# Mutating a minibinder against an inositol transport protein

The target is the inositol transport system substrate-binding protein from Alphaproteobacteria.

Target sequence: MRTFLTGAVLAALLGTAAHAETFGVSMALFDDNWQTVLRNNMLDHAASLPDVTLQIEDAGGDISRQQSQIENFIASGVDGMIVLLVDSDSGGAMSATANAAGVPLIFVNLMPPNGDSLPDKQAWVGSDEVLAGTLQATEICKELGGKGDAVMLLGQLGTSGQRGRTEGVHNVLATPECSGIKLVDEQTANYMRTPGLDLMSNWLTSGIQPKAVFANNDEMALGAIRALKAAGVPMDQVIVGGVDATKDALAAMKAGDLDVTVFQNAKGQGVAAIDTMLEITKGEPYEKKTVVPFELVTPANLADYEALN

Starting binder: MIDREDRDALEAELRAEAIEYLSEMIGGFPNFSDFSEEGQERLINSYVLSQLRFRARAEAERAR

Co-folded model of the target and the binder:
């Protein structure tokens, strides 16, 4: 009877063999250009580390699927989890699930609602979304001379990117210098190129003639550009701004179609997420919030960003 | 790891840098000072967090 309990203890000791750390990664959407750069940079960084393996899953834009992925990672015994939230407001539940299980959790990019009060062994790594909208709108306002009709394409409603970038634009347009810019409509195109094209086409058909287009991301800006061109709008008469500084956006900027974007440092976010997780799993000091800067991109500094995203 | 006094001093330094940086980045059209107090503070804190991780690690490495 005691001999069998001793045998169970010996089996537990044999089960402590050292392995490389395994991090479960849940991406909001594999079929997103910027998120693909983030994912690839995380894989490259992990490959440069001797003891890190990533298990990466696609949430496919589905909150319930992402929650199930978190639960499955926990059940499989991962050493930590990195999550790019499908929806910022779902992050609180995922934080609670990870905390109850004692599994470290890093939110990358989208901030959960408890981002200012994350439990021990949890952190957020991202960029200040309000700064992104602020930089975009400041440059567009400057190029317009502070007046004209404008429209804004919103990202997925409820995400920290949509909320923050929209807030940044609104804050700039509320200043005396930029209050002559009239935001005549704003609607979501879900961060997606084809919905961005359709939304811009509908505005043009309805008789809106914008002098500026604010887009919460580059994909929607590229959709809007296609619609403007299809409608015969001269691109030098409309100032178009995006966010991310993706390869396709910078090509459009070089062509004169996109006037402003804001570099979202995918490598910086991915590297910092993995390094922060390692600090947590090693019991080292770590920052609960790491902000990777957004940077303004215009034709004047375009060459500095062409190979980064 | 740096101690609390060094971290507080670093954060104070970074806040002063943030005001200078943001005034140059957002200078003249509009001015950074034209934003609300809450809006200014939000951007200042963002700058501090963007620099804190790297500067704290660099200071800890120099102290070794």
């Amino acid at each position: 009877m005691r001999t069998f309990l001793t045998g169970a203890v010996l089996a537990a000791l044999l089960g402590t063999a050292a392995h490389a750390e395994t991090f479960g990664v849940s991406m909001a959407l594999f079929d997103d250009n910027w998120q693909t750069v983030l994912r690839n940079n995380m894989l490259d960084h992990a490959a440069s580390l001797p003891d890190v393996t990533l298990q990466i899953e696609d949430a496919g834009g589905d909150i319930s699927r992402q929650q199930s992925q978190i639960e499955n990672f926990i059940a499989s015994g991962v050493d930590g989890m990195i999550v790019l939230l499908v929806d910022s407001d779902s992050g609180g539940a995922m934080s609670a699930t990870a905390n109850a299980a004692g599994v470290p959790l890093i939110f990358v990019n989208l901030m959960p609602p408890n981002g200012d009060s994350l439990p021990d062994k949890q952190a957020w790594v991202g960029s200040d979304e309000v700064l992104a909208g602020t930089l975009q709108a400041t440059e567009i306002c400057k190029e317009l001379g502070g007046k004209g009709d404008a429209v804004m394409l919103l990202g997925q409603l409820g995400t920290s990117g949509q909320r923050g970038r929209t807030e940044g634009v609104h804050n700039v347009l509320a200043t005396p210098e930029c209050s002559g810019i009239k935001l005549v409509d704003e609607q979501t195109a879900n961060y997606m190129r084809t919905p961005g094209l359709d939304l811009m086409s509908n505005w043009l058909t309805s008789g809106i003639q914008p002098k500026a287009v604010f887009a919460n991301n580059d994909e929607m800006a590229l959709g809007a550009i296609r619609a403007l061109k299809a409608a015969g709008v001269p691109m030098d008469q409309v100032i178009v701004g995006g966010v991310d500084a993706t390869k396709d956006a910078l090509a459009a900027m070089k062509a004169g179609d996109l006037d402003v974007t804001v570099f979202q440092n995918a490598k910086g976010q991915g590297v910092a997420a993995i390094d922060t997780m390692l600090e947590i799993t090693k019991g080292e000091p770590y920052e609960k919030k790491t902000v990777v800067p957004f940077e303004l991109v215009t034709p004047a500094n375009l060459a500095d960003y062409e190979a980064l995203n | 790891m740096i101690d609390r006094e060094d971290r507080d001093a670093l954060e104070a330094e970074l806040r002063a840098e943030a005001i200078e940086y943001l005034s140059e980045m957002i200078g003249g059209f509009p001015n950074f000072s034209d934003f609300s107090e809450e809006g200014q503070e939000r951007l200042i804190n963002s700058y501090v967090l963007s620099q804190l991780r790297f500067r704290a690690r660099a200071e800890a490495e120099r102290a070794r």

All structures and binding effects described here are computed, not measured.

## The binder's central loop

Round 1 makes the binder mutation Asp34→Asn, and predicted binding improves. Asp34 holds a negative charge near the target's Glu177. Neutral Asn instead hydrogen-bonds to that glutamate and rests against it and neighbouring Pro176, while the backbone of binder Asn31 also bonds to Glu177. Trading repulsion for hydrogen bonds probably explains the gain in this version of the loop. The mutant becomes the working design.

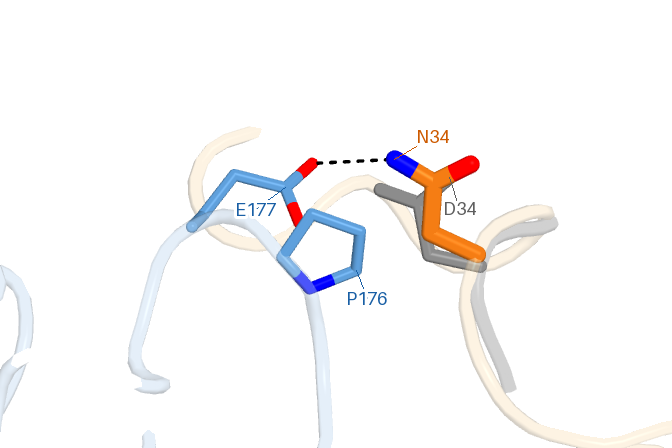
Asp34→Asn beside Pro176 and Glu177, with the old side chain gray, the new one orange and target residues blue. Throughout, dashed lines are the polar contacts of just the one model drawn; the description keeps to bonds found in a majority of the models.

## The helices and the loop between them

Round 2 tries Leu49→Lys/Ala56→Ser in the second helix, leaving predicted binding unchanged. Leu49 lies against target Val291, whereas Lys only grazes target Lys289. Position 56 has no stable contact either way. Binder Ile26 gains contact with target Thr138, which might offset the lost packing. Neither mutation is kept.

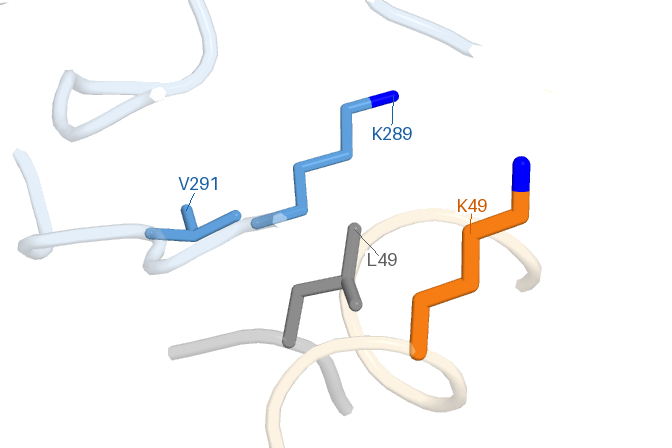
Leu49→Lys with target Lys289 and Val291.

In round 3, Arg7→His in the first helix ranks about level with the working design. A salt bridge to target Glu287 gives way to a marginal contact, suggesting that this charge pair contributes little. Arg7 stays.

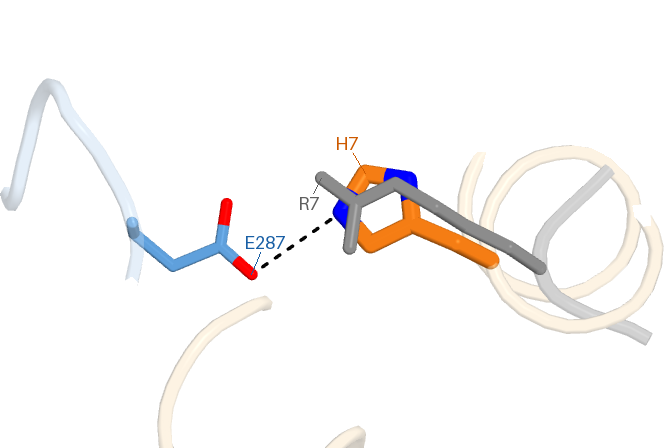
Arg7→His with target Glu287.

Round 4 combines Asn34→Gln/Leu49→Phe, and predicted binding is sharply reduced. The original residues meet target Pro176, Glu177 and Val291, but the mutant cannot be placed reliably, so its contacts are unknown. Both replacements are larger, and either could be responsible. Both are dropped.

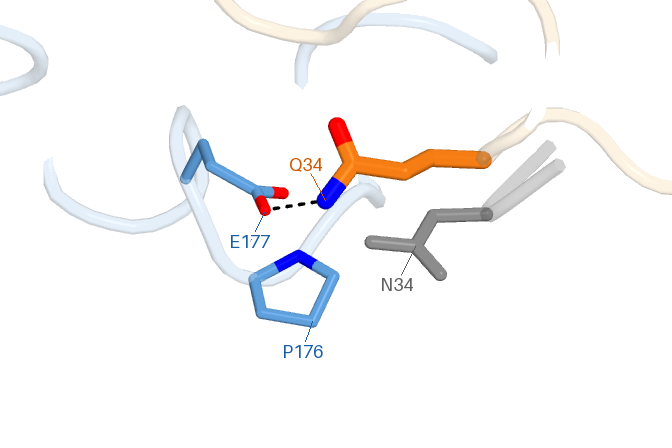
Asn34→Gln with target Pro176 and Glu177.

With Met25→Tyr/Ser46→His/Ser50→Leu/Leu52→Ser, round 5 ranks far lower. In the working design, Met25 touches target Leu135, Ser46 hydrogen-bonds to target Asp128, Ser50 fits against target Val291 and Pro293, and Leu52 meets target Glu287. Enlarging the serines may crowd the interface, but there is no dependable model of the mutant complex to confirm this. The set is discarded.

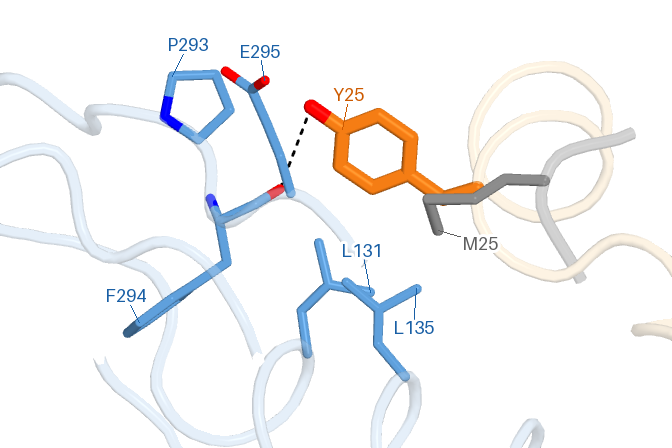
Met25→Tyr with target Leu131, Leu135, Pro293, Phe294 and Glu295.

Round 6 introduces Ile19→Val/Ala60→Glu, one in each helix, and improves predicted binding. Neither position makes lasting contact with the target before or after. Binder Ile26 settles against target Thr138, but it does so without benefit in round 2, so the contacts do not explain this result. Both mutations join the working design.

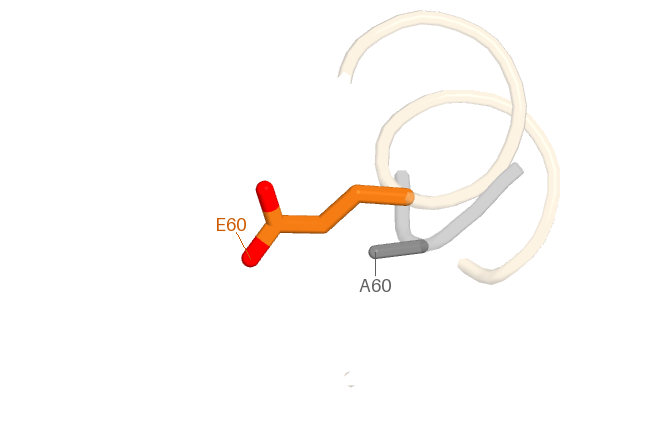
Ala60→Glu, with no target residue near enough to draw.

In round 7, Pro30→Val/Ala56→Arg ranks higher and is carried forward. In the loop, Val30 retains the proline's contacts with target Thr138 and Thr175 but gives up Val172, Glu177 and Cys178. Where Ala56 has no steady partner, the long, positive Arg forms salt bridges with target Glu279 and Glu287, hydrogen-bonds to the backbone of target Pro285 and lies along the adjacent Tyr286. That chemistry suits an acidic patch, but the paired change cannot assign credit to either mutation.

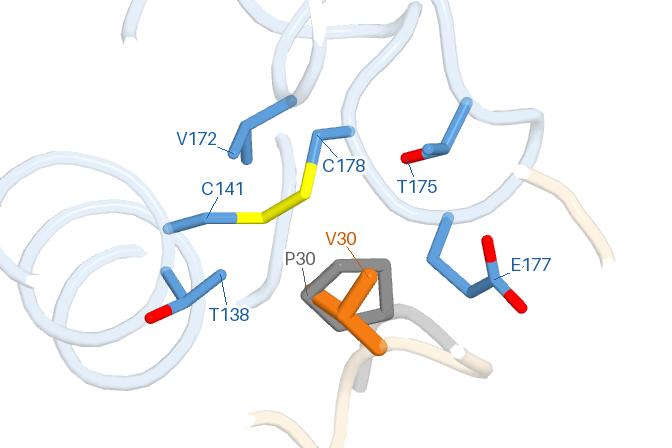
Pro30→Val with target Thr138, Cys141, Val172, Thr175, Glu177 and Cys178.

Round 8 tests Phe29→Trp/Val30→Leu/Leu43→Phe/Leu49→Tyr, and predicted binding falls steeply. Trp29 keeps target Cys141 and Lys142 but loses Gly145, Gly146 and Glu177. Leu30 exchanges target Thr175 for Val172 and Glu177, while Phe43 spreads from target Leu131 onto Val130 and Thr134. Tyr49 preserves the leucine's contacts, and binder Arg56 loses packing against target Pro285 and Tyr286. Every replacement is bulkier, so together they may shift the binder's seating. None is adopted.

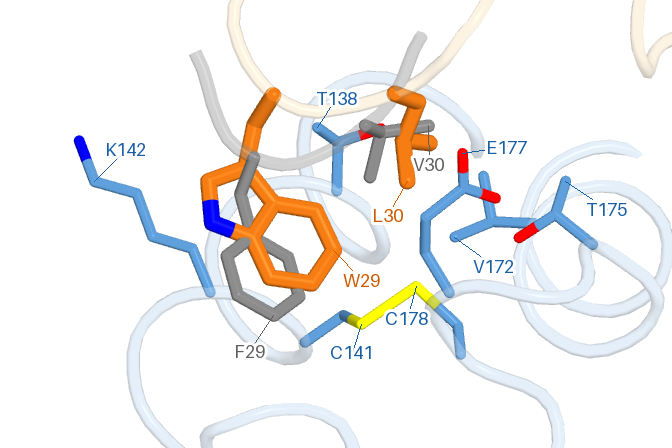
Phe29→Trp/Val30→Leu among target residues including Thr138, Cys141, Lys142, Val172 and Glu177.

## The patch around target Glu279 and Pro285

Round 9 makes Arg56→Tyr alone, with no appreciable change in predicted binding. Tyr still touches target Pro285 but lacks the arginine's salt bridges and hydrogen bond. Those interactions therefore seem replaceable, and the gain in round 7 may owe something to Val30 or to simple packing at position 56. The working design keeps Arg56.

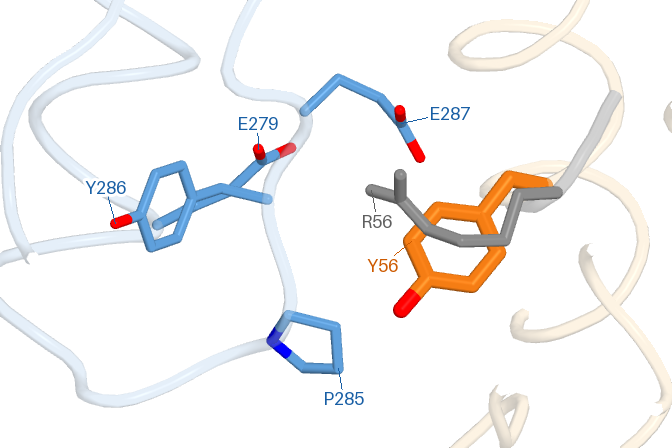
Arg56→Tyr with target Glu279, Pro285, Tyr286 and Glu287.

After Met1→His/Arg57→His in round 10, predicted binding holds steady. His1 only brushes target Pro285, against which Met1 rests. His57 replaces salt bridges to target Glu279 and Glu284 with a hydrogen bond to Glu279, so a polar contact may be sufficient here. Neither mutation is retained.

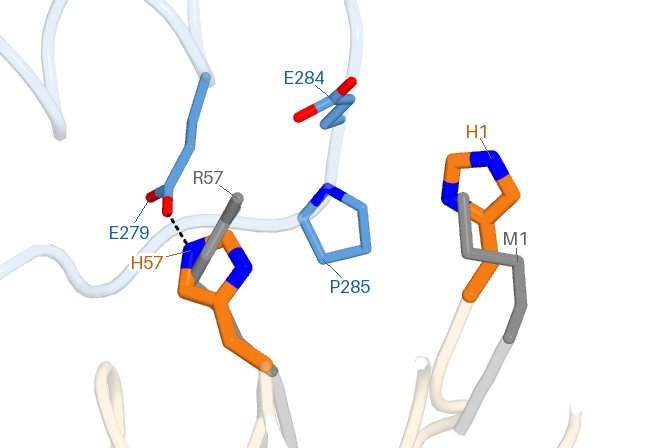
Met1→His/Arg57→His with target Glu279, Glu284 and Pro285.

## The contacts at target Glu177 and the binder's flanking helices

Round 11, Asn31→His, ranks about the same as the working design. His keeps the backbone hydrogen bond to target Glu177 and adds one from its side chain, while binder Val30 trades target Thr175 for Cys141. The added bond may do little more than replace one to water. Asn31 remains.

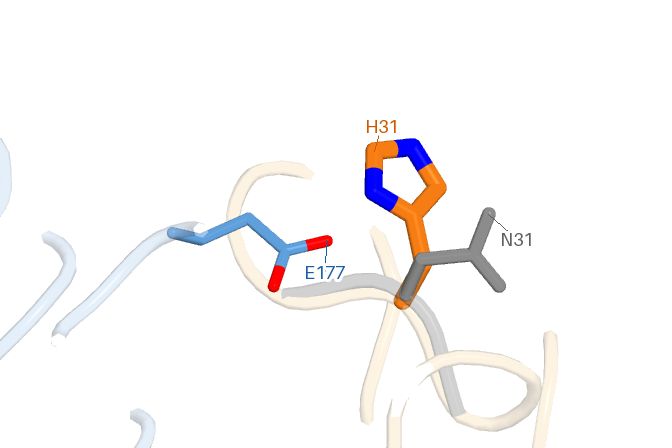
Asn31→His with target Glu177.

Round 12 pairs Arg7→Met/Asn34→Tyr and greatly reduces predicted binding. It removes the side chains that form a salt bridge to target Glu287 and a hydrogen bond to target Glu177, and no trustworthy bound arrangement emerges. Because position 7 tolerates His, and round 4 also enlarges Asn34, bulk at position 34 is the likelier cause, though it is not isolated. Both mutations are set aside.

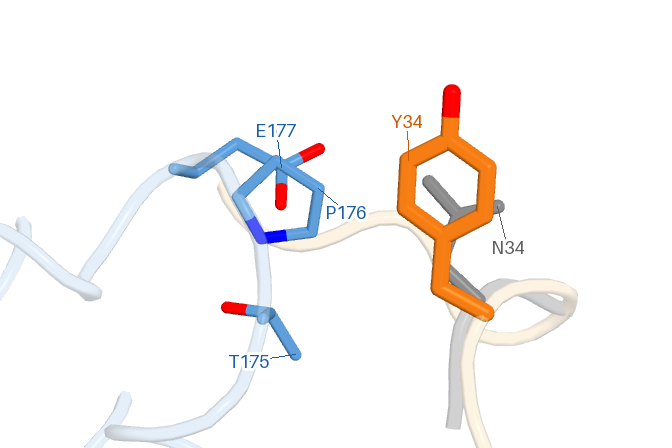
Asn34→Tyr with target Thr175, Pro176 and Glu177.

Round 13 brings Tyr21→Arg/Asn31→Lys/Gly39→Val/Arg57→Lys, and predicted binding is improved. Val39 sits against target Asn171, which Gly scarcely reaches. Lys31 preserves the backbone bond to target Glu177, and Lys57 keeps the salt bridge to target Glu279 while losing Glu284. Position 21 has no stable contact in either form.

Elsewhere, binder Val30 and Asn34 close in on target Glu177, while binder Met25 and Leu43 lose target Leu135 and Leu131, respectively. Fuller packing at position 39 or added positive charge near an acidic surface could help, but their effects cannot be separated. The whole set enters the working design.

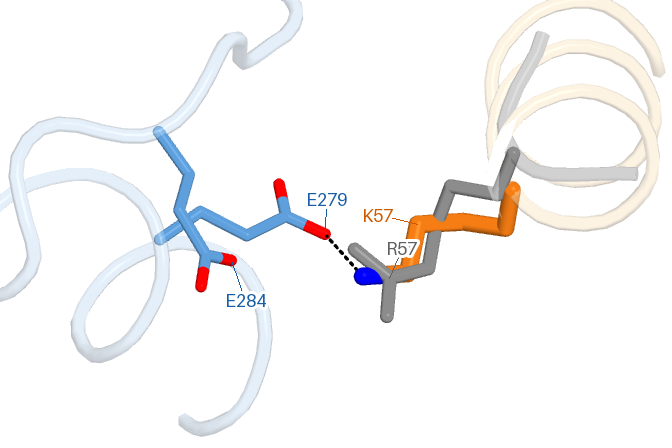
Arg57→Lys with target Glu279 and Glu284.

In round 14, Ile2→Leu/Lys31→Pro/Asn34→Asp/Leu49→Tyr leaves predicted binding essentially unchanged. Position 2 loses a faint contact with target Pro285, and Tyr49 maintains the leucine's contacts with target Lys289 and Val291. Pro31, lacking a backbone NH, touches target Glu177 without bonding to it, and Asp34 restores the negative charge nearby. Binder Leu43 regains target Leu131, but the contacts do not clearly explain why the loop changes cost so little. The advantage of Asn34 may depend on its neighbours. These mutations are not kept.

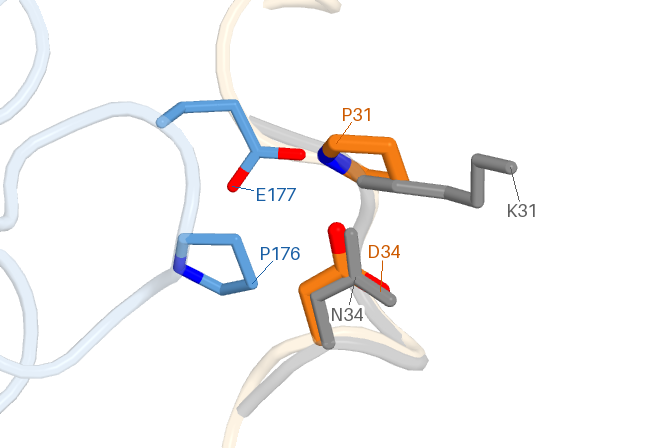
Lys31→Pro/Asn34→Asp with target Pro176 and Glu177.

## The whole interface

The best design comes from round 13. It ranks far above the starting binder, has a confidently predicted interface, and carries Ile19→Val/Tyr21→Arg/Pro30→Val/Asn31→Lys/Asp34→Asn/Gly39→Val/Ala56→Arg/Arg57→Lys/Ala60→Glu.

Final binder: MIDREDRDALEAELRAEAVERLSEMIGGFVKFSNFSEEVQERLINSYVLSQLRFRRKAEEERAR

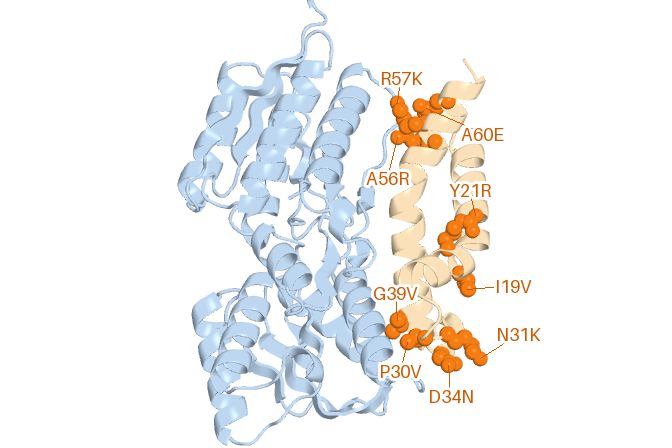
The final complex, with the target pale blue, the binder pale orange and side chains that differ from the start as orange spheres.

The predictions favor a binder loop that fits closely around target Glu177, with compact, neutral Asn at position 34 as the only gain traced to a single mutation. Binder Phe29, Val30 and Phe35 supply nonpolar packing in that loop, supported by Ile26 on target Thr134 and Thr138 and by Val39 on target Asn171.

Along the second helix, the favored design pairs Arg42 and Ser46 with target Asp128, and sets Leu49 and small Ser50 against target Val291. Binder Arg53, Arg56 and Lys57 offer positive charge to target Glu279, although Tyr at 56 or His at 57 is predicted to serve about as well.

The main thing to avoid appears to be extra bulk at binder position 34 and, less certainly, at 29, 30, 43, 46 and 50, with all of that evidence coming from combined mutations. Overall, the predictions seem to favor a close fit more than any individual salt bridge tested.